Interviewer: A methionine near the start of the target chain sits where two light-chain loops of this antibody Fv meet. The target is a putative MerR family transcriptional regulator from Actinomycetes.

The target sequence is: MQIGDAARMTGSSVRSLRHYEAEGLITPGRCANGHRDYCRTTIDDVVVIRGLLGHGLPIRLIRRLSDKGTRPIRDAILDPTEPDLRREIEDHVGALTRSIDELTLRRDALRELLTPPGPIIEPAR

The starting design is: VH: QVQLVQSGAEVKKPGSSVKVSCKASGGTFSLHYTHWVRQAPGQGLEWIGRIYPFYDEINYNQKFKGRATITADKSTSTAYMELSSLRSEDTAVYYCARDALLNPLLIDYWGQGTLVTVSS VL: QIQLTQSPSSLSASVGDRVTITCSASSSIARVYWYQQKPGKAPKAWIYYTDKLESGVPSRFSGSGSGTDYTLTISSLQPEDFATYYCQQFDDNVFTFGGGTKVEIK

The two are predicted to dock like this:
């Protein structure tokens, strides 16, 4: 099937599909006619890639998943023989947690600027 | 564990509207499609539409455009479907459902259903 | 919008029979999803990506097909398999269900 059909069948844009190819997330096969064809396995991978991006996984982790070939990415994540993949996801969660903590501190600091003066708040001595 | 809990059964007169609610728990409501699907007595499944709350992206079955309104409240993790200008053929069980964790095209989690009866 | 036609609309079969349900699309689609529904219950996801079984689905179930023609097969029907089966597809942001196939005990 052609790139326009693949976009419709995955809920993606043609631009997104070309971006996924450029990032190495998918490798559209050349079928017997030599065109950039999207095989069923590639279409299935695009659907999962959209799900992973929607949950905040970075492209580098998604690329690691696509190195498993045509196997559905859901099966790769749940594979008990792939502990490194699970750890990389856990590390990314940790990084997100640290970013949330930093943003929370910045938000709270800005909220203090918006607090009207009341009883005197003593500066640090 | 994802759970979807819908509002209770309703009896409506022709020409009125109904609004069914669907409260989600056990997942990330804003980052998943919530679907609405109905089933008339003894009939098949009919897709009404879906919403992706984070971007407020809504898609409708063309049959229901102009009568169905799908909304979401991210703060309460609740989706709504309102169907206006009700007719007797709108009598059905209305389901909300959510996509699968890693597959936005698979409808994986289903609410218990809400019976809407339209009669004079 | 793509329409899905399921055949047969109902069938009666005996325990142990091989059952085949078809789902035909009005134009070519990438894949189908199958759902099992028992009376008074919500549907359950059963087969995804045309031929992959959901967790807990017995291996006697299989799916196949491409283009416009897809099938669900039960190799040896069991009492718990009596239900209605629906196919579903997605194209251009629209979901479509087939009309369903009711499988009944003979």
């Amino acid at each position: 099937m052609q790139i326009g059909d693949a976009a419709r069948m995955t809920g993606s844009s043609v631009r997104s599909l070309r971006h996924y190819e450029a990032e190495g997330l998918i490798t559209p096969g050349r079928c017997a006619n030599g065109h950039r064809d999207y095989c069923r396995t590639t279409i299935d991978d695009v659907v999962v890639i959209r799900g992973l991006l929607g949950h905040g996984l970075p492209i580098r982790l998604i690329r690691r998943l696509s190195d498993k070939g045509t196997r559905p990415i859901r099966d790769a994540i749940l594979d008990p023989t792939e502990p490194d993949l699970r750890r990389e996801i856990e590390d990314h969660v940790g990084a997100l947690t640290r970013s949330i903590d930093e943003l929370t501190l910045r938000r709270d600091a800005l909220r203090e600027l918006l607090t009207p003066p009341g009883p005197i708040i003593e500066p640090a001595r | 564990q994802v759970q979807l809990v819908q509002s209770g059964a309703e009896v409506k007169k022709p020409g009125s509207s109904v609004k069914v609610s669907c409260k989600a728990s056990g997942g990330t409501f804003s980052l998943h499609y919530t679907h609405w699907v109905r089933q008339a007595p003894g009939q098949g499944l009919e897709w009404i539409g879906r919403i992706y709350p984070f971007y407020d992206e809504i898609n409708y079955n063309q049959k229901f455009k102009g009568r169905a309104t799908i909304t979401a409240d991210k703060s309460t993790s609740t989706a709504y479907m309102e169907l206006s200008s009700l007719r007797s053929e709108d009598t059905a069980v209305y389901y909300c459902a959510r996509d699968a964790l890693l597959n936005p095209l698979l409808i994986d989690y289903w609410g218990q259903g809400t019976l809407v009866t339209v009669s004079s | 919008q793509i329409q899905l036609t399921q055949s047969p609309s109902s069938l009666s079969a005996s325990v142990g029979d091989r059952v085949t349900i078809t789902c035909s699309a009005s134009s070519s689609i990438a894949r189908v999803y199958w759902y099992q529904q028992k009376p008074g219950k919500a549907p359950k996801a059963w087969i995804y990506y045309t031929d992959k079984l959901e967790s807990g689905v017995p291996s006697r179930f299989s799916g196949s097909g491409s283009g416009t023609d897809y099938t669900l097969t039960i190799s040896s029907l069991q009492p718990e398999d009596f239900a209605t089966y629906y196919c579903q597809q997605f194209d251009d942001n629209v979901f479509t269900f087939g009309g369903g196939t009711k499988v009944e005990i003979k």

How does the binder sit around that methionine?

Designer: Every structure and binding effect here is a computed prediction, not a measurement. I number each chain sequentially and mark binder residues HC for heavy chain or LC for light chain.

The methionine is target M9, in a helix. LC A30 and LC F90 rest against it, while LC R31 hydrogen-bonds to its backbone and forms a salt bridge with target D44. Next door, LC D92 shares a backbone hydrogen bond with target R8. The third heavy-chain loop, CDR-H3, lays leucines and a proline across target V47, L52, H55 and I77. This design is our first template, and any candidate that beats the template replaces it.

Interviewer: What does HC L31I do, in CDR-H1?

Designer: It comes out behind in the prediction. The leucine only grazes target G54 and H55, and the isoleucine candidate has no reliable pose to compare. Isoleucine branches closer to the backbone, which might disturb the loop, but the contacts don't explain the loss.

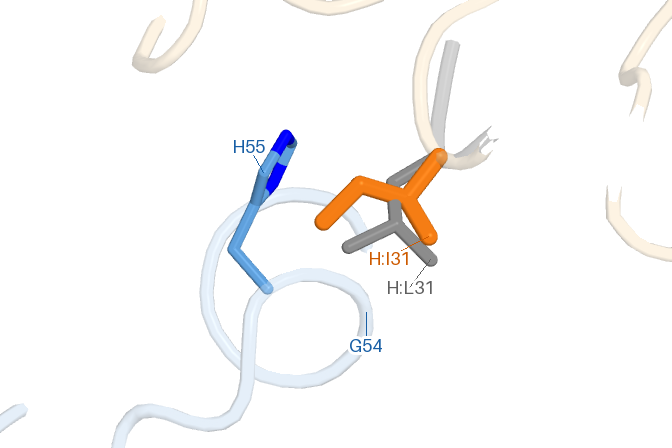
HC L31I is shown beside target G54 and H55, with the old side chain gray, the new one orange and target residues blue. Here and below, any dashes link polar atoms that lie close in one sampled model; the text counts only contacts that most of the models share.

Interviewer: And LC D91Q, in CDR-L3?

Designer: That candidate is predicted to bind worse. The aspartate makes only glancing contact with target R8 and M9. Glutamine is longer and uncharged but still polar, and the complex can't be placed with confidence. It may offer those target side chains little useful packing, though that is an inference.

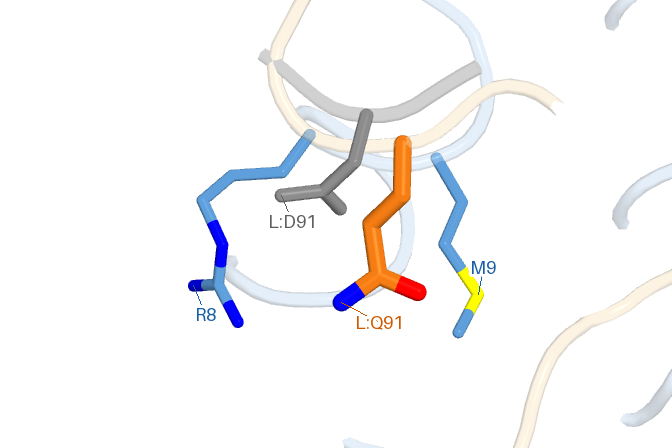
LC D91Q appears with target R8 and M9.

Interviewer: How about LC A30M, in CDR-L1?

Designer: Predicted binding is about the same, so the template keeps alanine. Alanine touches target M9, and the longer methionine also reaches target M1, R40 and I43. Meanwhile, LC R31 loses its hydrogen bond to the target M9 backbone and presses against target R40, another positive charge. The added packing and the neighbor's less comfortable position may cancel out.

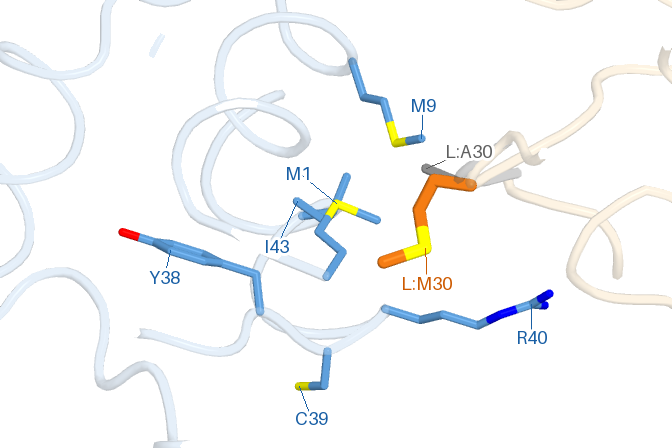
LC A30M is drawn among target residues including M1, M9, R40 and I43.

Interviewer: What happens with LC F90G, in CDR-L3?

Designer: It is expected to be a weaker binder. The phenylalanine lies against target M9 and G11, where the helix gives way to a loop. Glycine removes the whole side chain, and no dependable pose emerges. The ring probably supplies packing that glycine cannot, and the binder loop may also become floppier.

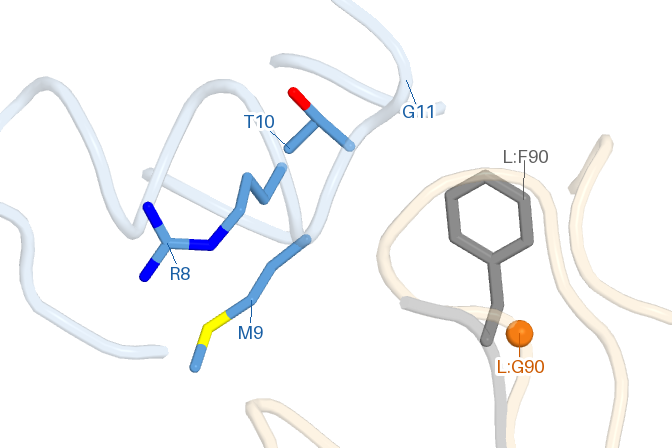
LC F90G is overlaid on the template's pose, with target R8, M9, T10 and G11.

Interviewer: Over in CDR-H2, how does HC Y52D fare?

Designer: The prediction puts it behind the template. Tyrosine just brushes target G54, and the aspartate candidate's placement is uncertain. So light a contact doesn't account for the result. Exchanging a large ring for a small charged group could remove support from the surrounding loops.

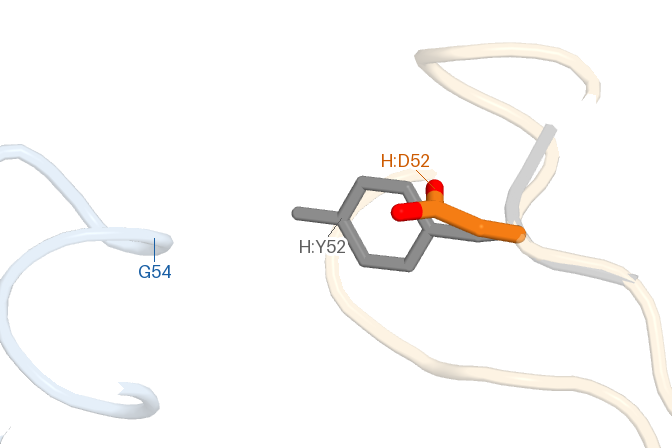
HC Y52D is shown near target G54.

Interviewer: What about HC L105H, in CDR-H3?

Designer: It is predicted to bind worse. Leucine sits against target V47, a natural pairing of hydrocarbon side chains. There is no trustworthy pose for histidine, but its flat, polar ring wants hydrogen-bond partners that a valine side chain can't provide. I infer that this spot prefers a nonpolar residue.

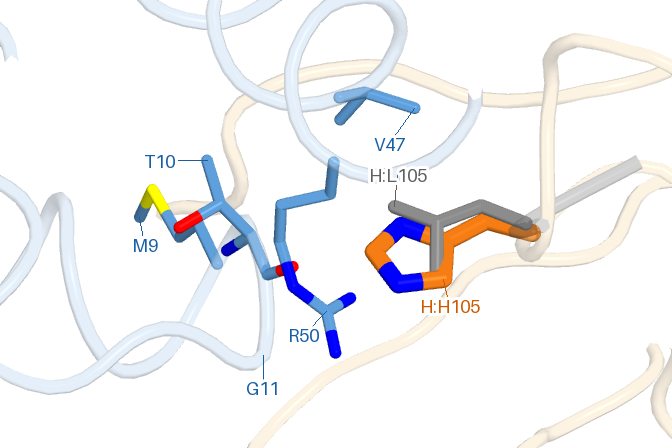
HC L105H is laid onto the template's pose, with target M9, T10, G11, V47 and R50.

Interviewer: Where does LC E54V, in CDR-L2, come out?

Designer: Behind, in the prediction. The glutamate has no consistent contact with the target, and the valine candidate yields no convincing arrangement of the complex. The contacts leave this one unexplained. A residue without a steady partner isn't necessarily free to change.

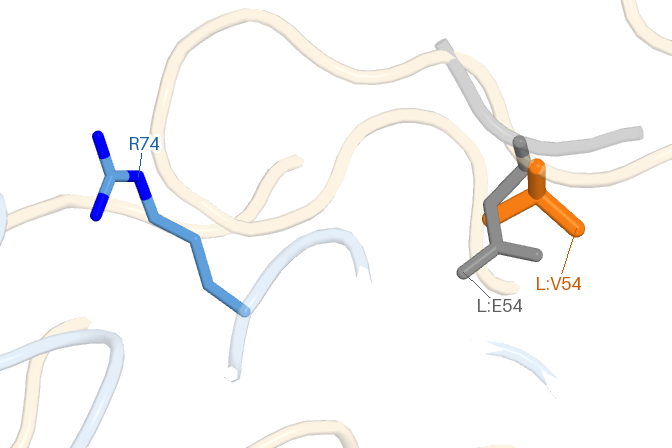
LC E54V is pictured with target R74.

Interviewer: Back in CDR-L3, what does LC D92E do?

Designer: We should expect a weaker binder. The aspartate rests against target R8, and their backbones share a hydrogen bond. Glutamate keeps the negative charge and adds a methylene group, but its pose is unresolved. Charge alone doesn't seem sufficient here, and side-chain length may matter to the local fit.

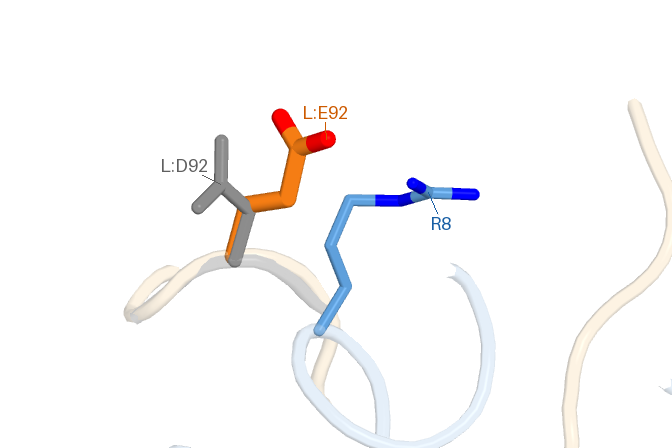
LC D92E is superimposed on the template's pose beside target R8.

Interviewer: And HC L31N?

Designer: This one is also predicted to bind worse. The leucine's faint contact with target G54 and H55 gives little to go on, and the asparagine candidate can't be positioned reliably. Since both a nonpolar and a polar replacement fall behind, leucine's particular shape may suit this loop.

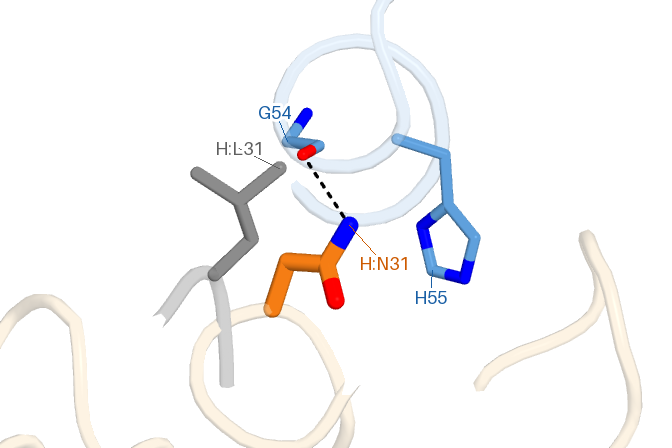
HC L31N appears alongside target G54 and H55.

Interviewer: How does LC A30P compare with the template?

Designer: It comes out behind in the prediction. Alanine leans on target M9, and I can't tell whether proline would, because the pose is too uncertain. Methionine is tolerated here, so size is an unlikely cause. Proline restricts the backbone and removes its amide hydrogen, which may distort CDR-L1.

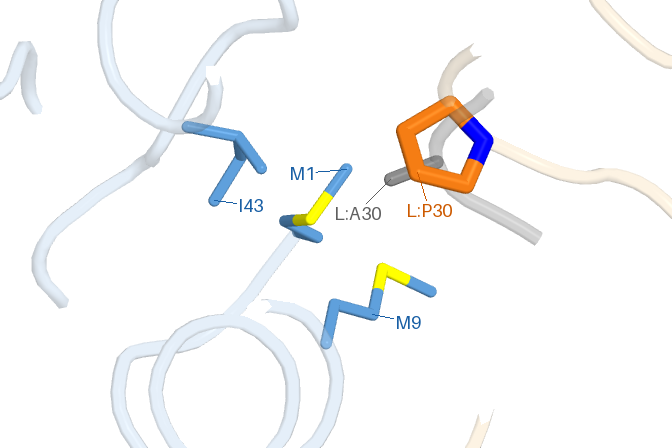
LC A30P is shown with target M1, M9 and I43.

Interviewer: What about LC F90T?

Designer: That candidate is expected to be a weaker binder. It gives no firm pose to set against phenylalanine's contacts with target M9 and G11. Threonine offers more side chain than glycine, but it is short and partly polar, and probably can't cover the surface that the ring does.

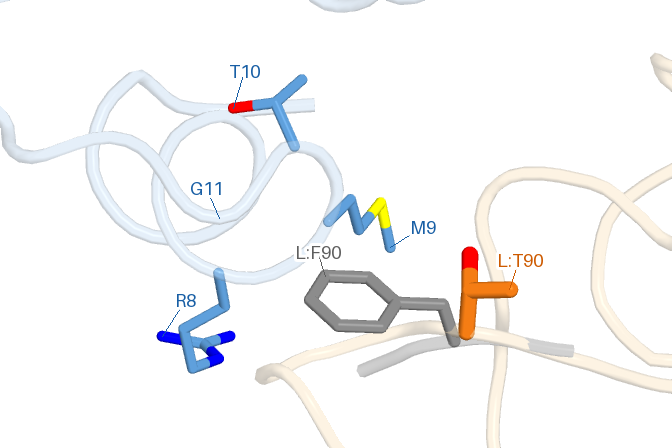
LC F90T is placed on the template's pose near target R8, M9, T10 and G11.

Interviewer: What happens with LC D91F?

Designer: It is predicted to bind better, and it becomes the template. Where aspartate hardly reaches target R8 and M9, phenylalanine packs against both. An aromatic ring can lie along an arginine and fits well against methionine's sulfur-containing chain. Since glutamine also removes the charge yet falls behind, the gain more likely comes from the ring's packing.

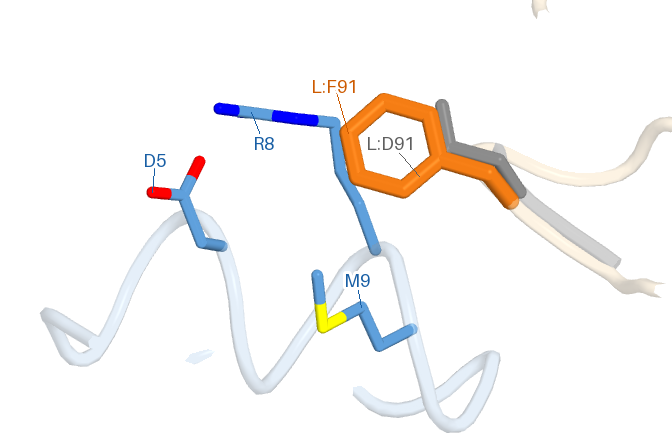
LC D91F is drawn with target D5, R8 and M9.

Interviewer: On that template, how does LC A30L do?

Designer: It comes out roughly level in the prediction, so alanine stays. Leucine keeps the contact with target M9, adds packing on target R40 and I43, and makes a backbone hydrogen bond to that arginine. However, LC R31 again ends up close to the like charge of target R40. As with methionine, repulsion may offset the extra contact.

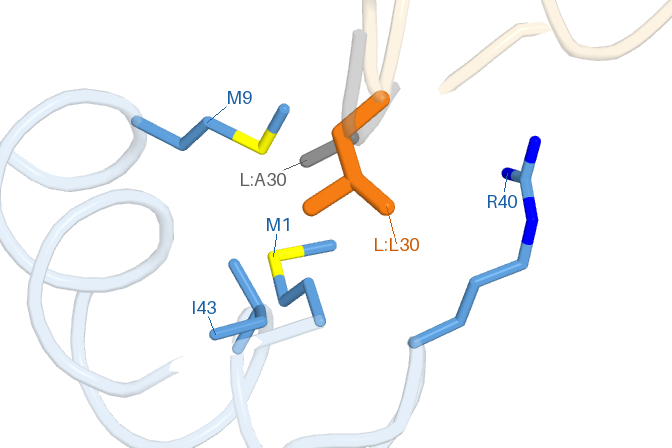
LC A30L appears among target M1, M9, R40 and I43.

Interviewer: And LC F90M?

Designer: Predicted binding is worse. In this template the phenylalanine spans target M9, T10 and G11, whereas methionine retains only T10. Taken with glycine and threonine, that suggests the position needs a broad, rigid ring, and that being hydrophobic isn't enough.

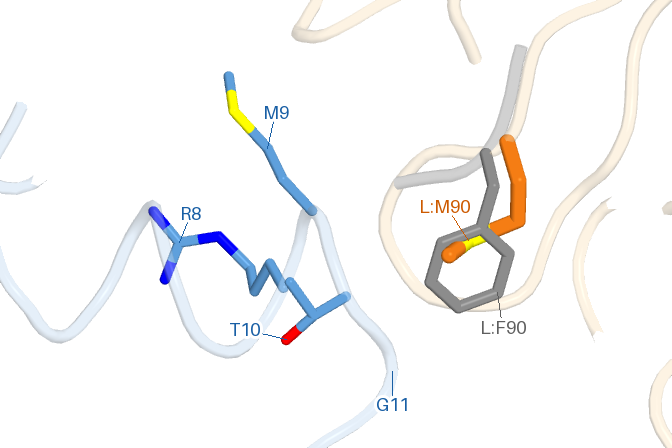
LC F90M is shown against target R8, M9, T10 and G11.

Interviewer: How does LC R31H fare, in CDR-L1?

Designer: It comes out ahead in the prediction and joins LC D91F in the template. Arginine's salt bridge with target D44 and its hydrogen bond to the target M9 backbone are gone. Histidine instead packs against target R40 and D44 and hydrogen-bonds to both, although LC Y49 loses its contact with target D44. A compact, mostly neutral ring may suit a spot flanked by opposite charges, since it can engage the aspartate without repelling the arginine.

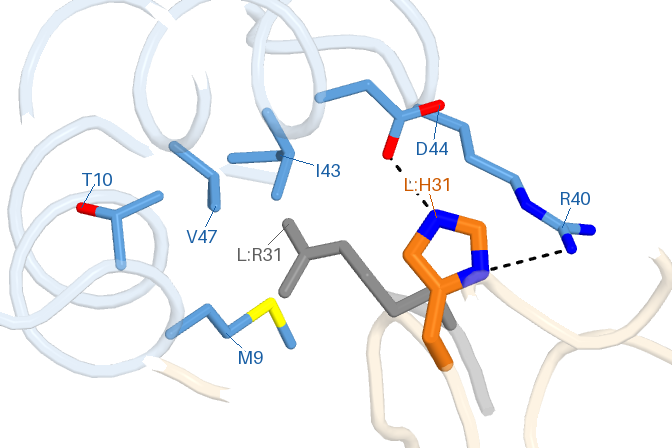
LC R31H is pictured with target residues including M9, R40 and D44.

Interviewer: What does HC P104D do, in CDR-H3?

Designer: This candidate is expected to be a stronger binder, so the mutation is carried forward too. In the template, proline rests against target R50, and aspartate turns that contact into a salt bridge. The charge pairing is the likeliest source of the gain, but other contacts shift as well. LC Y49 leaves target V47 for target D44 and R74. HC L101 loses a backbone hydrogen bond to target H55, and LC H31 loses its hydrogen bond to target R40.

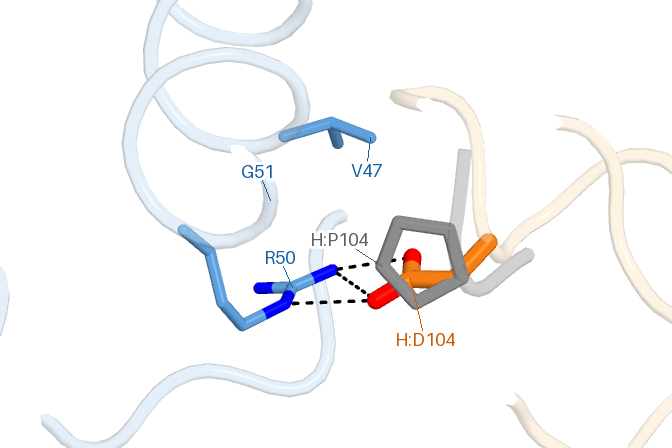
HC P104D is drawn beside target V47, R50 and G51.

Interviewer: And LC D92R?

Designer: It is predicted to bind far worse, and the template keeps aspartate. The backbone hydrogen bond and packing with target R8 survive, but the new arginine puts a positive charge beside that residue's own. Elsewhere, HC L102 loses its packing on target I77, and LC Y49 its packing on target R74. LC H31 and LC T50 gain hydrogen bonds to target R40, and LC K52 is no longer near the like charge of target R74, but these changes apparently don't compensate. Repulsion plausibly contributes, and because glutamate also falls behind, extra length may too.

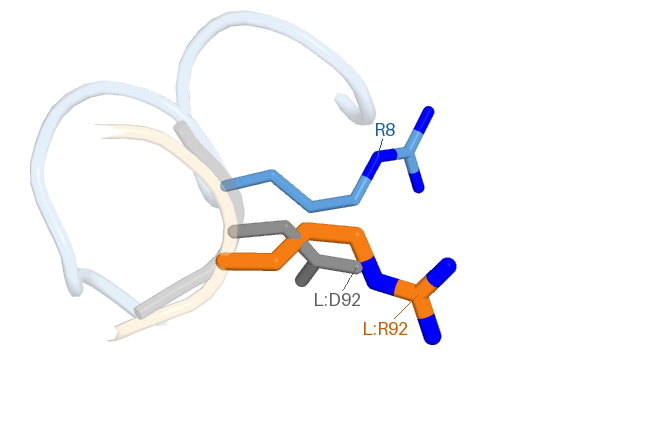
LC D92R is shown next to target R8.

Interviewer: Which design is the best overall?

Designer: The one carrying LC D91F + LC R31H + HC P104D. It is predicted to bind far better than the starting design, though confidence in its modelled interface is only moderate.

Its sequence is: VH: QVQLVQSGAEVKKPGSSVKVSCKASGGTFSLHYTHWVRQAPGQGLEWIGRIYPFYDEINYNQKFKGRATITADKSTSTAYMELSSLRSEDTAVYYCARDALLNDLLIDYWGQGTLVTVSS VL: QIQLTQSPSSLSASVGDRVTITCSASSSIAHVYWYQQKPGKAPKAWIYYTDKLESGVPSRFSGSGSGTDYTLTISSLQPEDFATYYCQQFFDNVFTFGGGTKVEIK

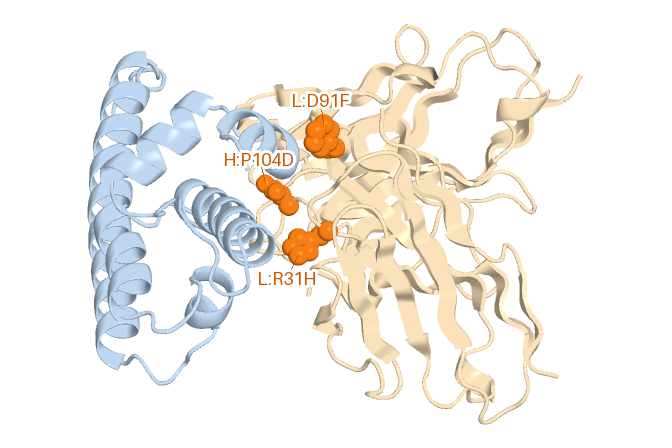
The whole final complex shows the target in pale blue and the binder in pale orange, with side chains that differ from the start as orange spheres.

Interviewer: So what does this target want from a binder?

Designer: The predictions favor aromatic packing over target R8 through G11, supplied by phenylalanines at LC 90 and LC 91. Beside them they favor a short, acidic aspartate at LC 92, with its backbone bonded to target R8. They prefer histidine to arginine at LC 31, against target R40 and D44, and aspartate at HC 104 to pair with target R50. Leucine at HC 105 covers target V47. HC H32 and HC L101 meet target H55, and HC L102 covers target G51, L52 and I77, though no candidate tests those positions.

The predictions argue against losing the ring at LC 90, putting histidine at HC 105, or lengthening LC 92, above all with a positive charge. At LC 30, alanine is enough: larger nonpolar residues add contact without improving predicted binding, and proline is disfavored. They also favor keeping HC L31, HC Y52 and LC E54, where every replacement tried falls behind even though the original residues scarcely meet the target.